# Side-chain choices in a minibinder against an RsbRD N-terminal domain protein

The target was the RsbT co-antagonist protein RsbRD N-terminal domain-containing protein from Desulfovibrionaceae.

Target sequence: MTIYDLLKANRETLVGQWIAQIQETYPIDTVGFLRSRKDQFHNPVGDKTEKAVAALFDMLAEDGIDPEKAAQPLDDIIRIRAIQSFTPEQAVAVIYFLKTIVRNALGAQIAEHRLYPQLLALESQIDTMVLISFGIYAKCREKLHIMRAEEYKRRYAQLIRRAERILDTPAGEPDI

Starting minibinder: GIRIEIEKKSLTVEKESTGELFEYTVYIRREYEGDEEEADVYLDIFYGKSPVIPGYEYPAKGAEDDDILRQARELIKMIL

The predicted pose of the binder on its target:
């Protein structure tokens, strides 16, 4: 019995709990009278996040994390959260949720089968995913800030052109 | 005082990898401070009742709808 056997046997429960805990990080919409955070994931972006979480879990359950292969599903999760204006710690913390989920759901079986060395190895892989996620967050925020700066420049250029048209119009004539 | 104006817009975005079309609702919230002519602009982007990008602060005052929607499309494409 390995911890990876336990992860595979409990896939649906653990992935479901991980997705649910991520959903809990979103604000509740009180205006709509609905107080369910699950509504935050009923969209194409939420579907992408759920698929990425499942993919990461399957990587952990098989042969562990290959950083090159993990980067895409991590990007799918962290890019979304970076654009949604979560702080770095809020955006990346969702990767850490899996540590507590595994300990709570599988703690008795880990103790019974004496799997603590394997649990420590699994948690080191989760720590690696967090480091990759921080890098992704930083790159996404940089790209967003560049896009915002270009938008500000565009608006400023429009105001200059408008002012030039007004200044070129003789006094008392309509602006054409 | 702060005067607030909210405008609702529809925006269809293609997911380039699949060609699928998704319709989003963009709420444009304009906040005018005192007697200022140019508002601070905030976006809330929804898919149905689901908030996709809530509370995004547009980087310039007094922006017009076309420029705001162009940036909204870029934001959606970054995460779609």
């Amino acid at each position: 019995m390995t911890i990876y056997d336990l992860l595979k046997a409990n896939r649906e429960t653990l992935v479901g709990q991980w997705i649910a805990q991520i959903q809990e990080t979103y604000p509740i919409d009180t205006v709509g009278f609905l107080r369910s955070r699950k509504d935050q994931f009923h969209n194409p972006v939420g579907d992408k996040t759920e698929k990425a979480v499942a993919a990461l879990f399957d990587m952990l359950a098989e042969d562990g994390i290959d950083p090159e292969k993990a980067a895409q599903p991590l990007d799918d999760i962290i890019r979304i959260r970076a654009i949604q204006s979560f702080t770095p710690e809020q955006a990346v913390a969702v990767i850490y949720f899996l540590k507590t989920i595994v300990r709570n759901a599988l703690g008795a079986q880990i103790a019974e089968h004496r799997l603590y060395p394997q649990l420590l190895a699994l948690e080191s892989q989760i720590d690696t995913m967090v480091l990759i996620s921080f890098g992704i967050y930083a790159k996404c925020r940089e790209k967003l800030h560049i896009m915002r700066a270009e938008e500000y420049k565009r608006r400023y250029a429009q105001l200059i052109r408008r002012a030039e048209r007004i200044l070129d119009t003789p006094a008392g004539e309509p602006d054409i | 005082g702060i005067r607030i104006e909210i405008e609702k817009k529809s925006l269809t975005v293609e997911k380039e990898s699949t060609g699928e079309l998704f319709e989003y609702t963009v709420y444009i919230r304009r906040e005018y401070e005192g007697d200022e002519e140019e508002a601070d602009v905030y976006l809330d982007i929804f898919y149905g009742k689901s908030p996709v990008i809530p509370g995004y602060e547009y980087p310039a005052k007094g922006a017009e709808d076309d420029d705001i929607l162009r940036q909204a499309r870029e934001l959606i494409k970054m995460i779609l």

All structures and binding outcomes described here came from computation, and none was measured.

## The binder helix and the loop before it

The binder mutation E74N was predicted to be neutral relative to the starting design, which remained the template, the best design so far. Glu74, in the binder helix, had rested against target Met147, which the shorter asparagine only grazed. Neither that packing nor the negative charge seemed essential.

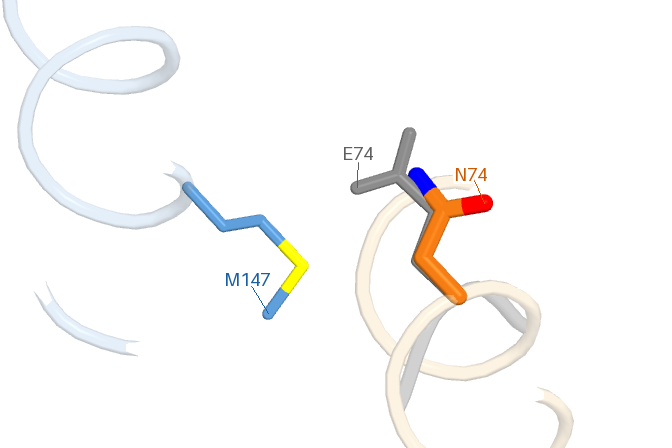
E74N beside target Met147, with the old side chain in gray, the new one in orange and the target in blue. Each close-up shows one of several predicted models, with close polar atoms joined by dashes; only those that persist from model to model count as bonds in the text.

Y56A/P59Q gave a large predicted loss. Tyr56, on the binder's fourth strand, had hydrogen-bonded to target Arg148, while Pro59 in the following loop lay against target Arg148 and Glu151. Both replacements made only glancing contact, and the backbone of binder Glu57 also lost its hydrogen bond to Arg148. Either mutation could have been responsible.

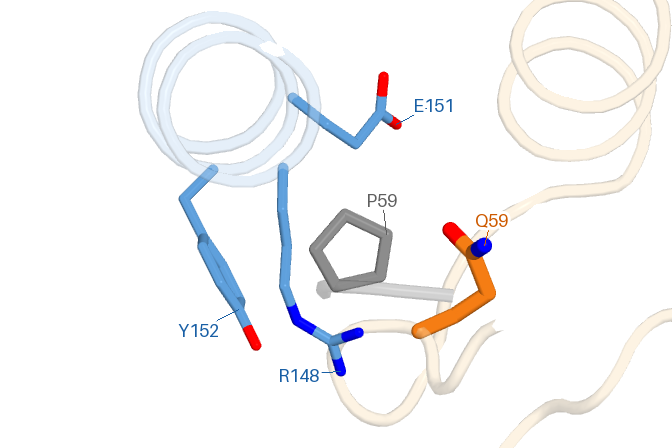
P59Q with target Arg148, Glu151 and Tyr152.

With P59L/D67K, predicted affinity fell steeply. In the template, Asp67 of the binder helix hydrogen-bonded to target Gln158 and sat near the like-charged target Glu151, so lysine might have seemed a sensible replacement. However, the mutant could not be placed reliably on the target, leaving no new contacts to interpret.

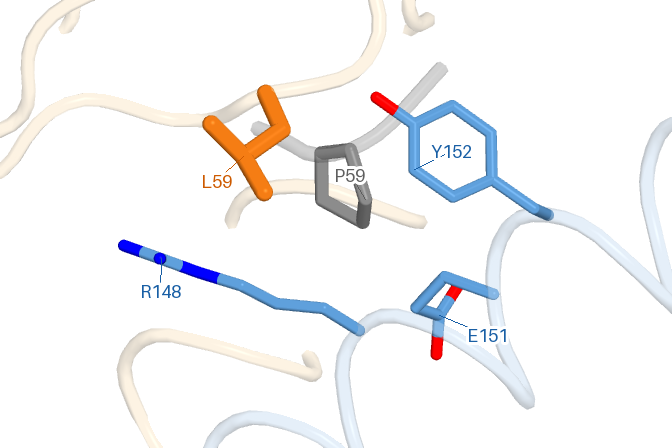
P59L with target Arg148, Glu151 and Tyr152.

A60Y left predicted affinity essentially unchanged. Ala60 in the binder loop had touched target Arg155, and tyrosine kept that contact while also reaching target Glu151. Meanwhile, the backbone of binder Gly62 lost its hydrogen bond to Arg155, which may have offset the extra packing.

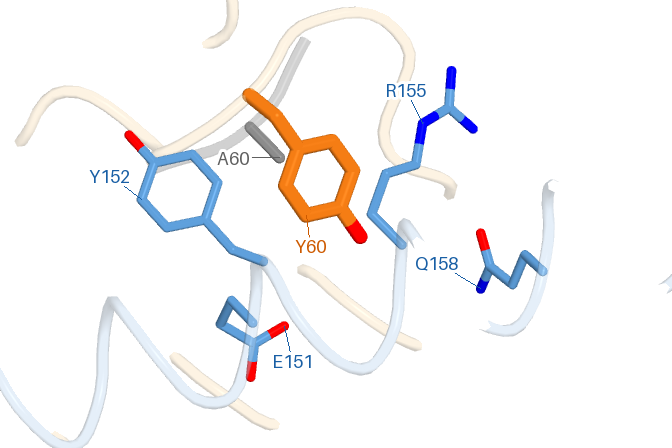
A60Y among target Glu151, Tyr152, Arg155 and Gln158.

I68A/E74K was favored by the calculation and became the template. Position 68 of the binder helix had no persistent target contact before or after. Lys74 lay against target Met147 as the glutamate had, despite bringing a positive charge near target Arg154. Elsewhere, binder Asp67 gained a salt bridge to target Arg155, and binder Asp44 and Phe46 met target Val31. The benefit may therefore have been indirect, and it could not be assigned to either mutation alone.

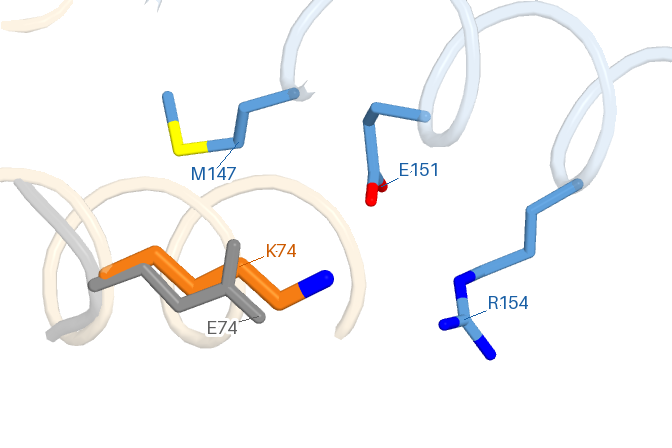
E74K with target Met147, Glu151 and Arg154.

## The fourth strand and the C-terminus

On this new template, V52A/L80W was computed to be unfavorable. Alanine at binder position 52 preserved the backbone hydrogen bond to target Gln84 but gave up valine's packing against target Asn43 and Val45. At the binder's C-terminus, Leu80 had made a backbone hydrogen bond to target Lys48, whereas tryptophan merely brushed target Lys48 and Arg79. Both sites offered a plausible cause.

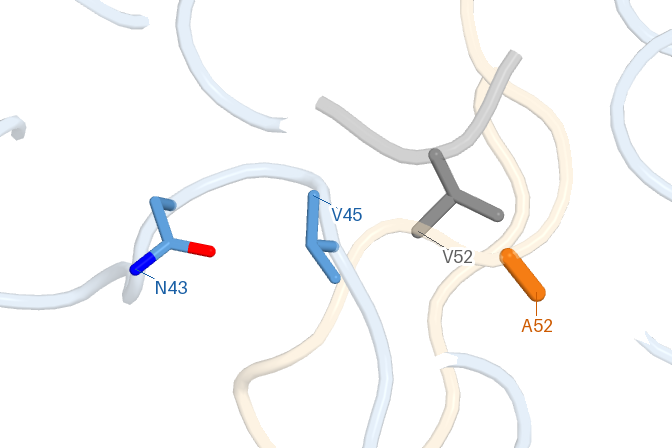
V52A beside target Asn43 and Val45.

The single mutation Y56R was predicted to be strongly deleterious. The new arginine lay against target Leu144, abandoning the tyrosine's hydrogen bond and packing with target Arg148. The backbone bond from binder Glu57 to Arg148 disappeared too, as it had in Y56A/P59Q, and a new salt bridge from binder Lys74 to target Glu151 did not compensate. Tyrosine probably helped hold Arg148 against the strand, a job for which another positive side chain would be poorly suited.

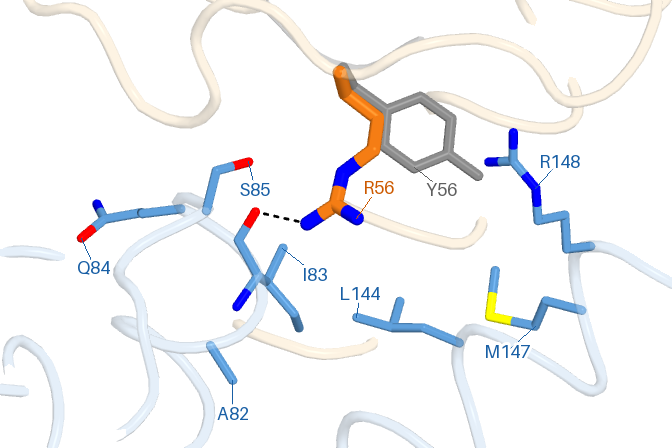
Y56R with nearby target residues, including Ile83, Gln84, Leu144 and Arg148.

P51T/I79R was heavily disfavored by the calculation. Ile79, at the end of the binder helix, had occupied a hydrophobic patch formed by target Val45, Ile80 and Ile83. Arginine kept only Ile80 from that patch and pressed against the like-charged target Lys48. At binder position 51, contact shifted from target Gln40 to Pro44, while binder Phe22 and Tyr47 came away from Pro44. Charge repulsion was a reasonable suspect, although the loss of proline may also have contributed.

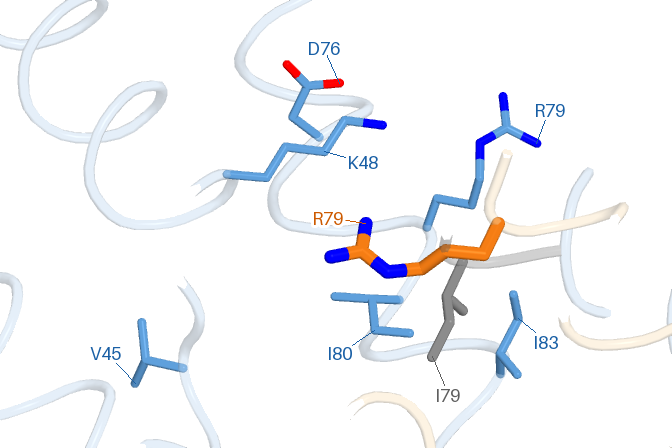
I79R with target residues including Val45, Lys48, Ile80 and Ile83.

## Around target Pro44 and Glu151

F22S/R70K produced no appreciable predicted change. Phe22, on the binder's second strand, had touched target Pro44, and Arg70 in the binder helix had formed a salt bridge with target Glu151 while leaning on target Arg154. Neither replacement held a lasting contact. The salt bridge may have been worth little because it came with repulsion from Arg154.

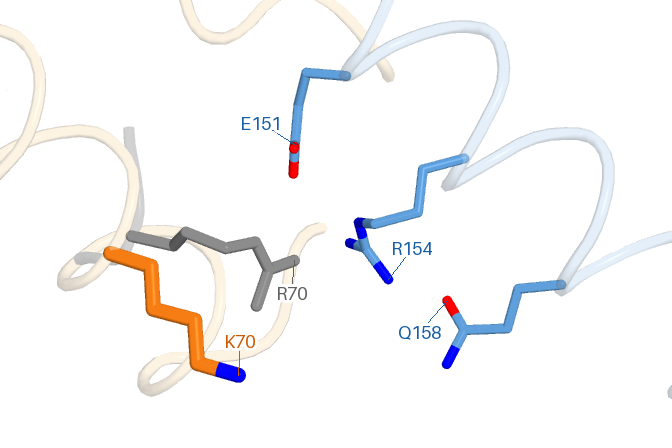
R70K with target Glu151, Arg154 and Gln158.

Predicted affinity fell for S50H/A63Y. Ser50, on the binder's fourth strand, had hydrogen-bonded to target Asn43 and to the backbone of target Asp39 and Gln40. Histidine bonded instead to the backbone of target Asp39 and His42, and binder Phe22, Phe46 and Tyr47 lost packing contacts. Binder position 63 only skimmed target Arg155 with either side chain. A poorer fit of the bulky histidine was thus the likelier cause, though it was not tested alone.

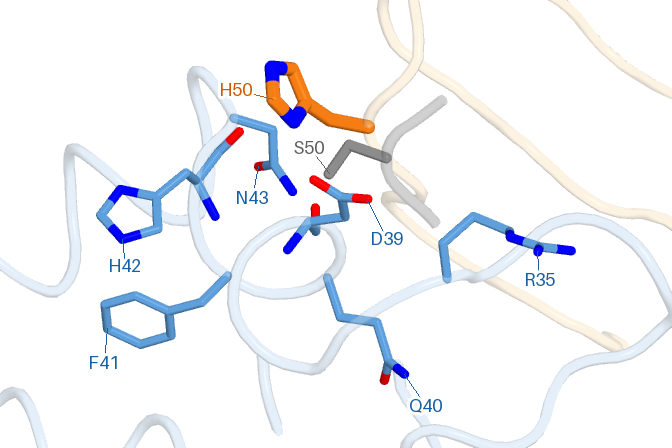
S50H with target residues including Asp39, Gln40, His42 and Asn43.

E64M/R70T was computed to be neutral. Glu64 in the binder loop had made only fleeting contact with target Arg155 and Arg162, and neither new side chain engaged the target steadily. The backbone of binder Lys61 gained a hydrogen bond to Arg155, while binder Asp67 lost its salt bridge there. Once again, the pairing of binder Arg70 with target Glu151 appeared dispensable.

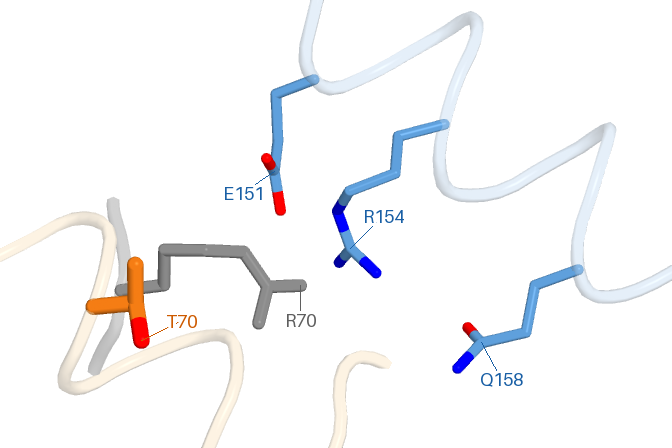
R70T with target Glu151, Arg154 and Gln158.

P59E, made alone, brought a large predicted loss. The new contacts looked attractive, since glutamate formed a salt bridge with target Arg148 and packed against it and target Tyr152. However, proline's contact with target Glu151 was gone, as was the salt bridge from binder Asp67 to target Arg155. Mutants carrying glutamine, leucine or glutamate here had all fared very poorly, which suggested that proline's rigid ring set the shape of the loop.

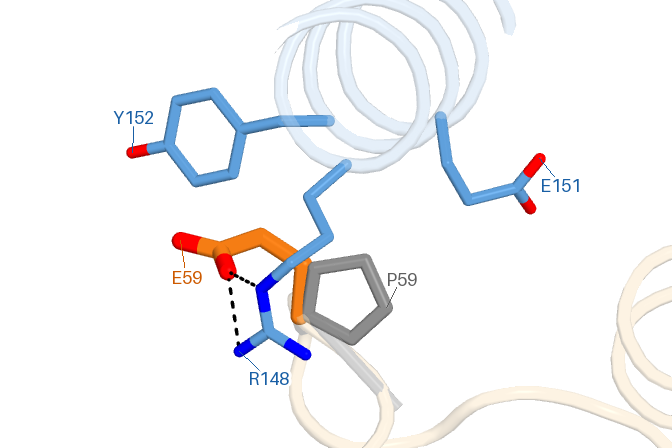
P59E with target Arg148, Glu151 and Tyr152.

## The hydrophobic patch and the binder strands

The calculation was indifferent to I79M. Methionine covered target Val45, Ile80 and Ile83 just as isoleucine had, consistent with an exchange between nonpolar side chains of similar size. Binder Tyr24 and Leu80 gained packing against target Pro44, while binder Ile53 drew away from Ile83.

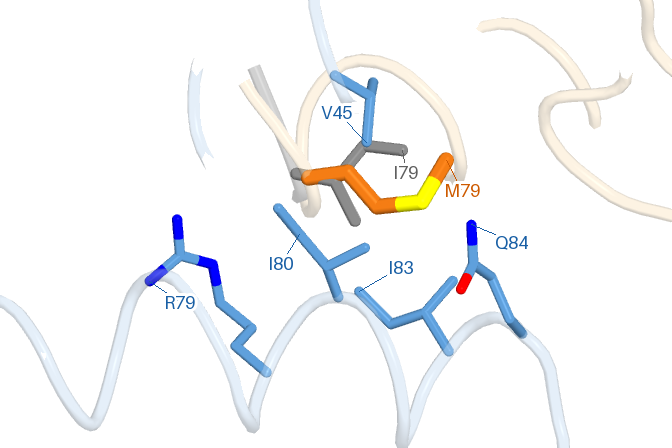
I79M with target Val45, Arg79, Ile80, Ile83 and Gln84.

P51M/E57L was predicted to be deleterious. Binder Pro51 had sat against target Gln40, whereas methionine only grazed target Thr30, Val31 and Gln40, and neighboring binder Val52 lost its packing with target Asn43. Leucine at binder position 57 retained the backbone hydrogen bond to target Arg148. The contacts pointed toward the proline, but removing a negative charge near Arg148 could also have mattered.

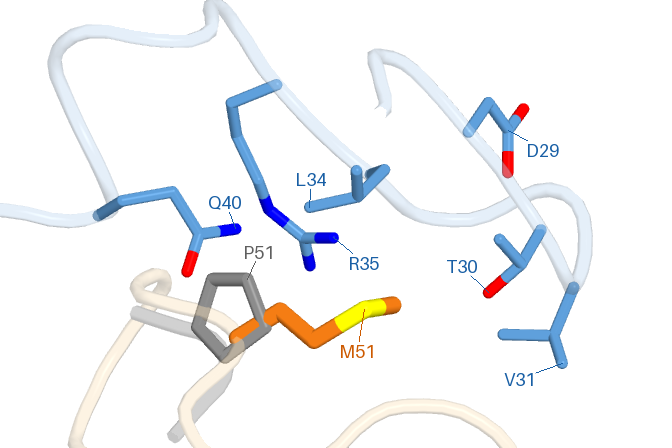
P51M with target residues including Thr30, Val31 and Gln40.

For R70H/I79A, predicted affinity held about level. Binder His70 hydrogen-bonded to target Glu151 in place of the salt bridge and still touched target Arg154. Binder Ala79 left the hydrophobic patch but made a backbone hydrogen bond to target Lys48. Binder Ser50 and Pro51 also lost contacts without evident cost. Filling the patch thus seemed optional in this mutant, implying that any harm from I79R had come from added charge or bulk more than from missing isoleucine.

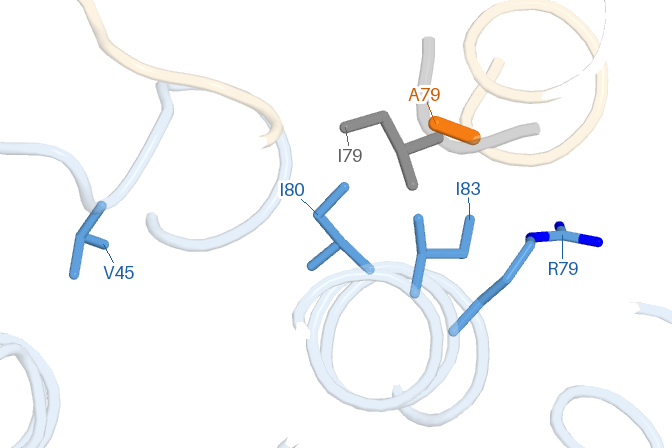
I79A with target Val45, Arg79, Ile80 and Ile83.

Y24F yielded a predicted gain and was carried forward. On the binder's second strand, both rings made only marginal contact with target Pro44. Binder Leu80 settled against Pro44 and the backbone of binder Lys61 bonded to target Arg155, but the contacts gained with I68A/E74K at target Val31 and Arg155 were lost. These exchanges did not clearly explain why removing the hydroxyl helped.

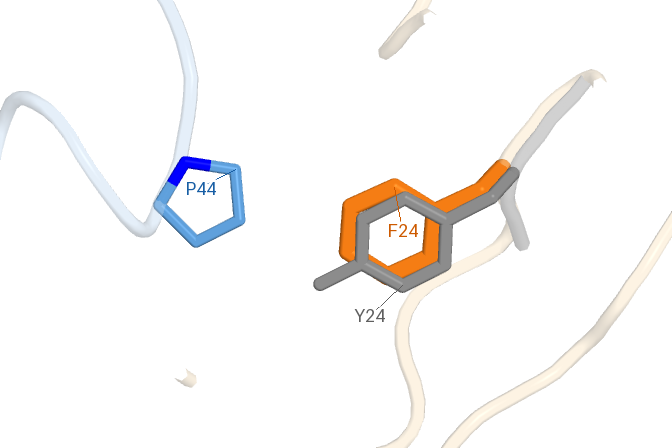
Y24F beside target Pro44.

## The interface as a whole

The best design combined Y24F/I68A/E74K and showed a large predicted gain over the starting minibinder, with a confidently modelled interface.

Final sequence: GIRIEIEKKSLTVEKESTGELFEFTVYIRREYEGDEEEADVYLDIFYGKSPVIPGYEYPAKGAEDDDALRQARKLIKMIL

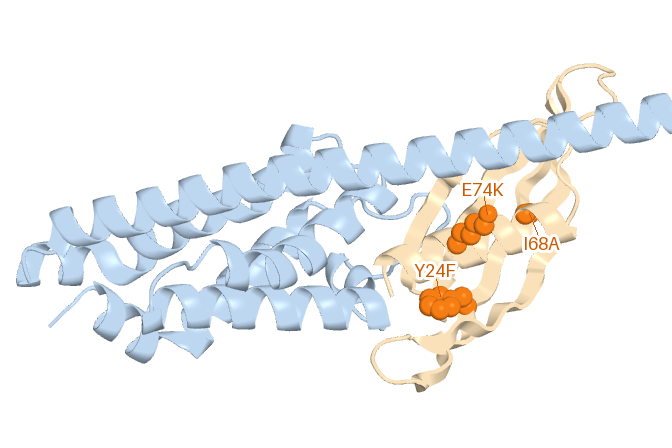
The final complex, with the target in pale blue, the binder in pale orange and the side chains changed by Y24F/I68A/E74K as orange spheres.

The predictions most clearly favored keeping binder Tyr56 and Pro59 against target Arg148: an aromatic side chain able to hydrogen-bond, followed by a rigid loop residue. Double mutants gave less direct support for a small polar Ser50, Pro51 and a branched nonpolar Val52 on the binder strand facing target Asp39 through Val45. The calculation also preferred phenylalanine at binder position 24 and the pair Ala68 and Lys74, although none of these made a new attractive contact of its own.

Binder positions 22, 60, 64 and 70 tolerated the replacements tried, and position 79 accepted isoleucine, methionine or, alongside R70H, alanine. The predictions argued against arginine at binder position 56 and against replacing Pro59, even to gain a salt bridge. More tentatively, they disfavored bulk at binder position 50, replacing Pro51, trimming Val52, and placing a positive side chain at position 79 next to target Lys48.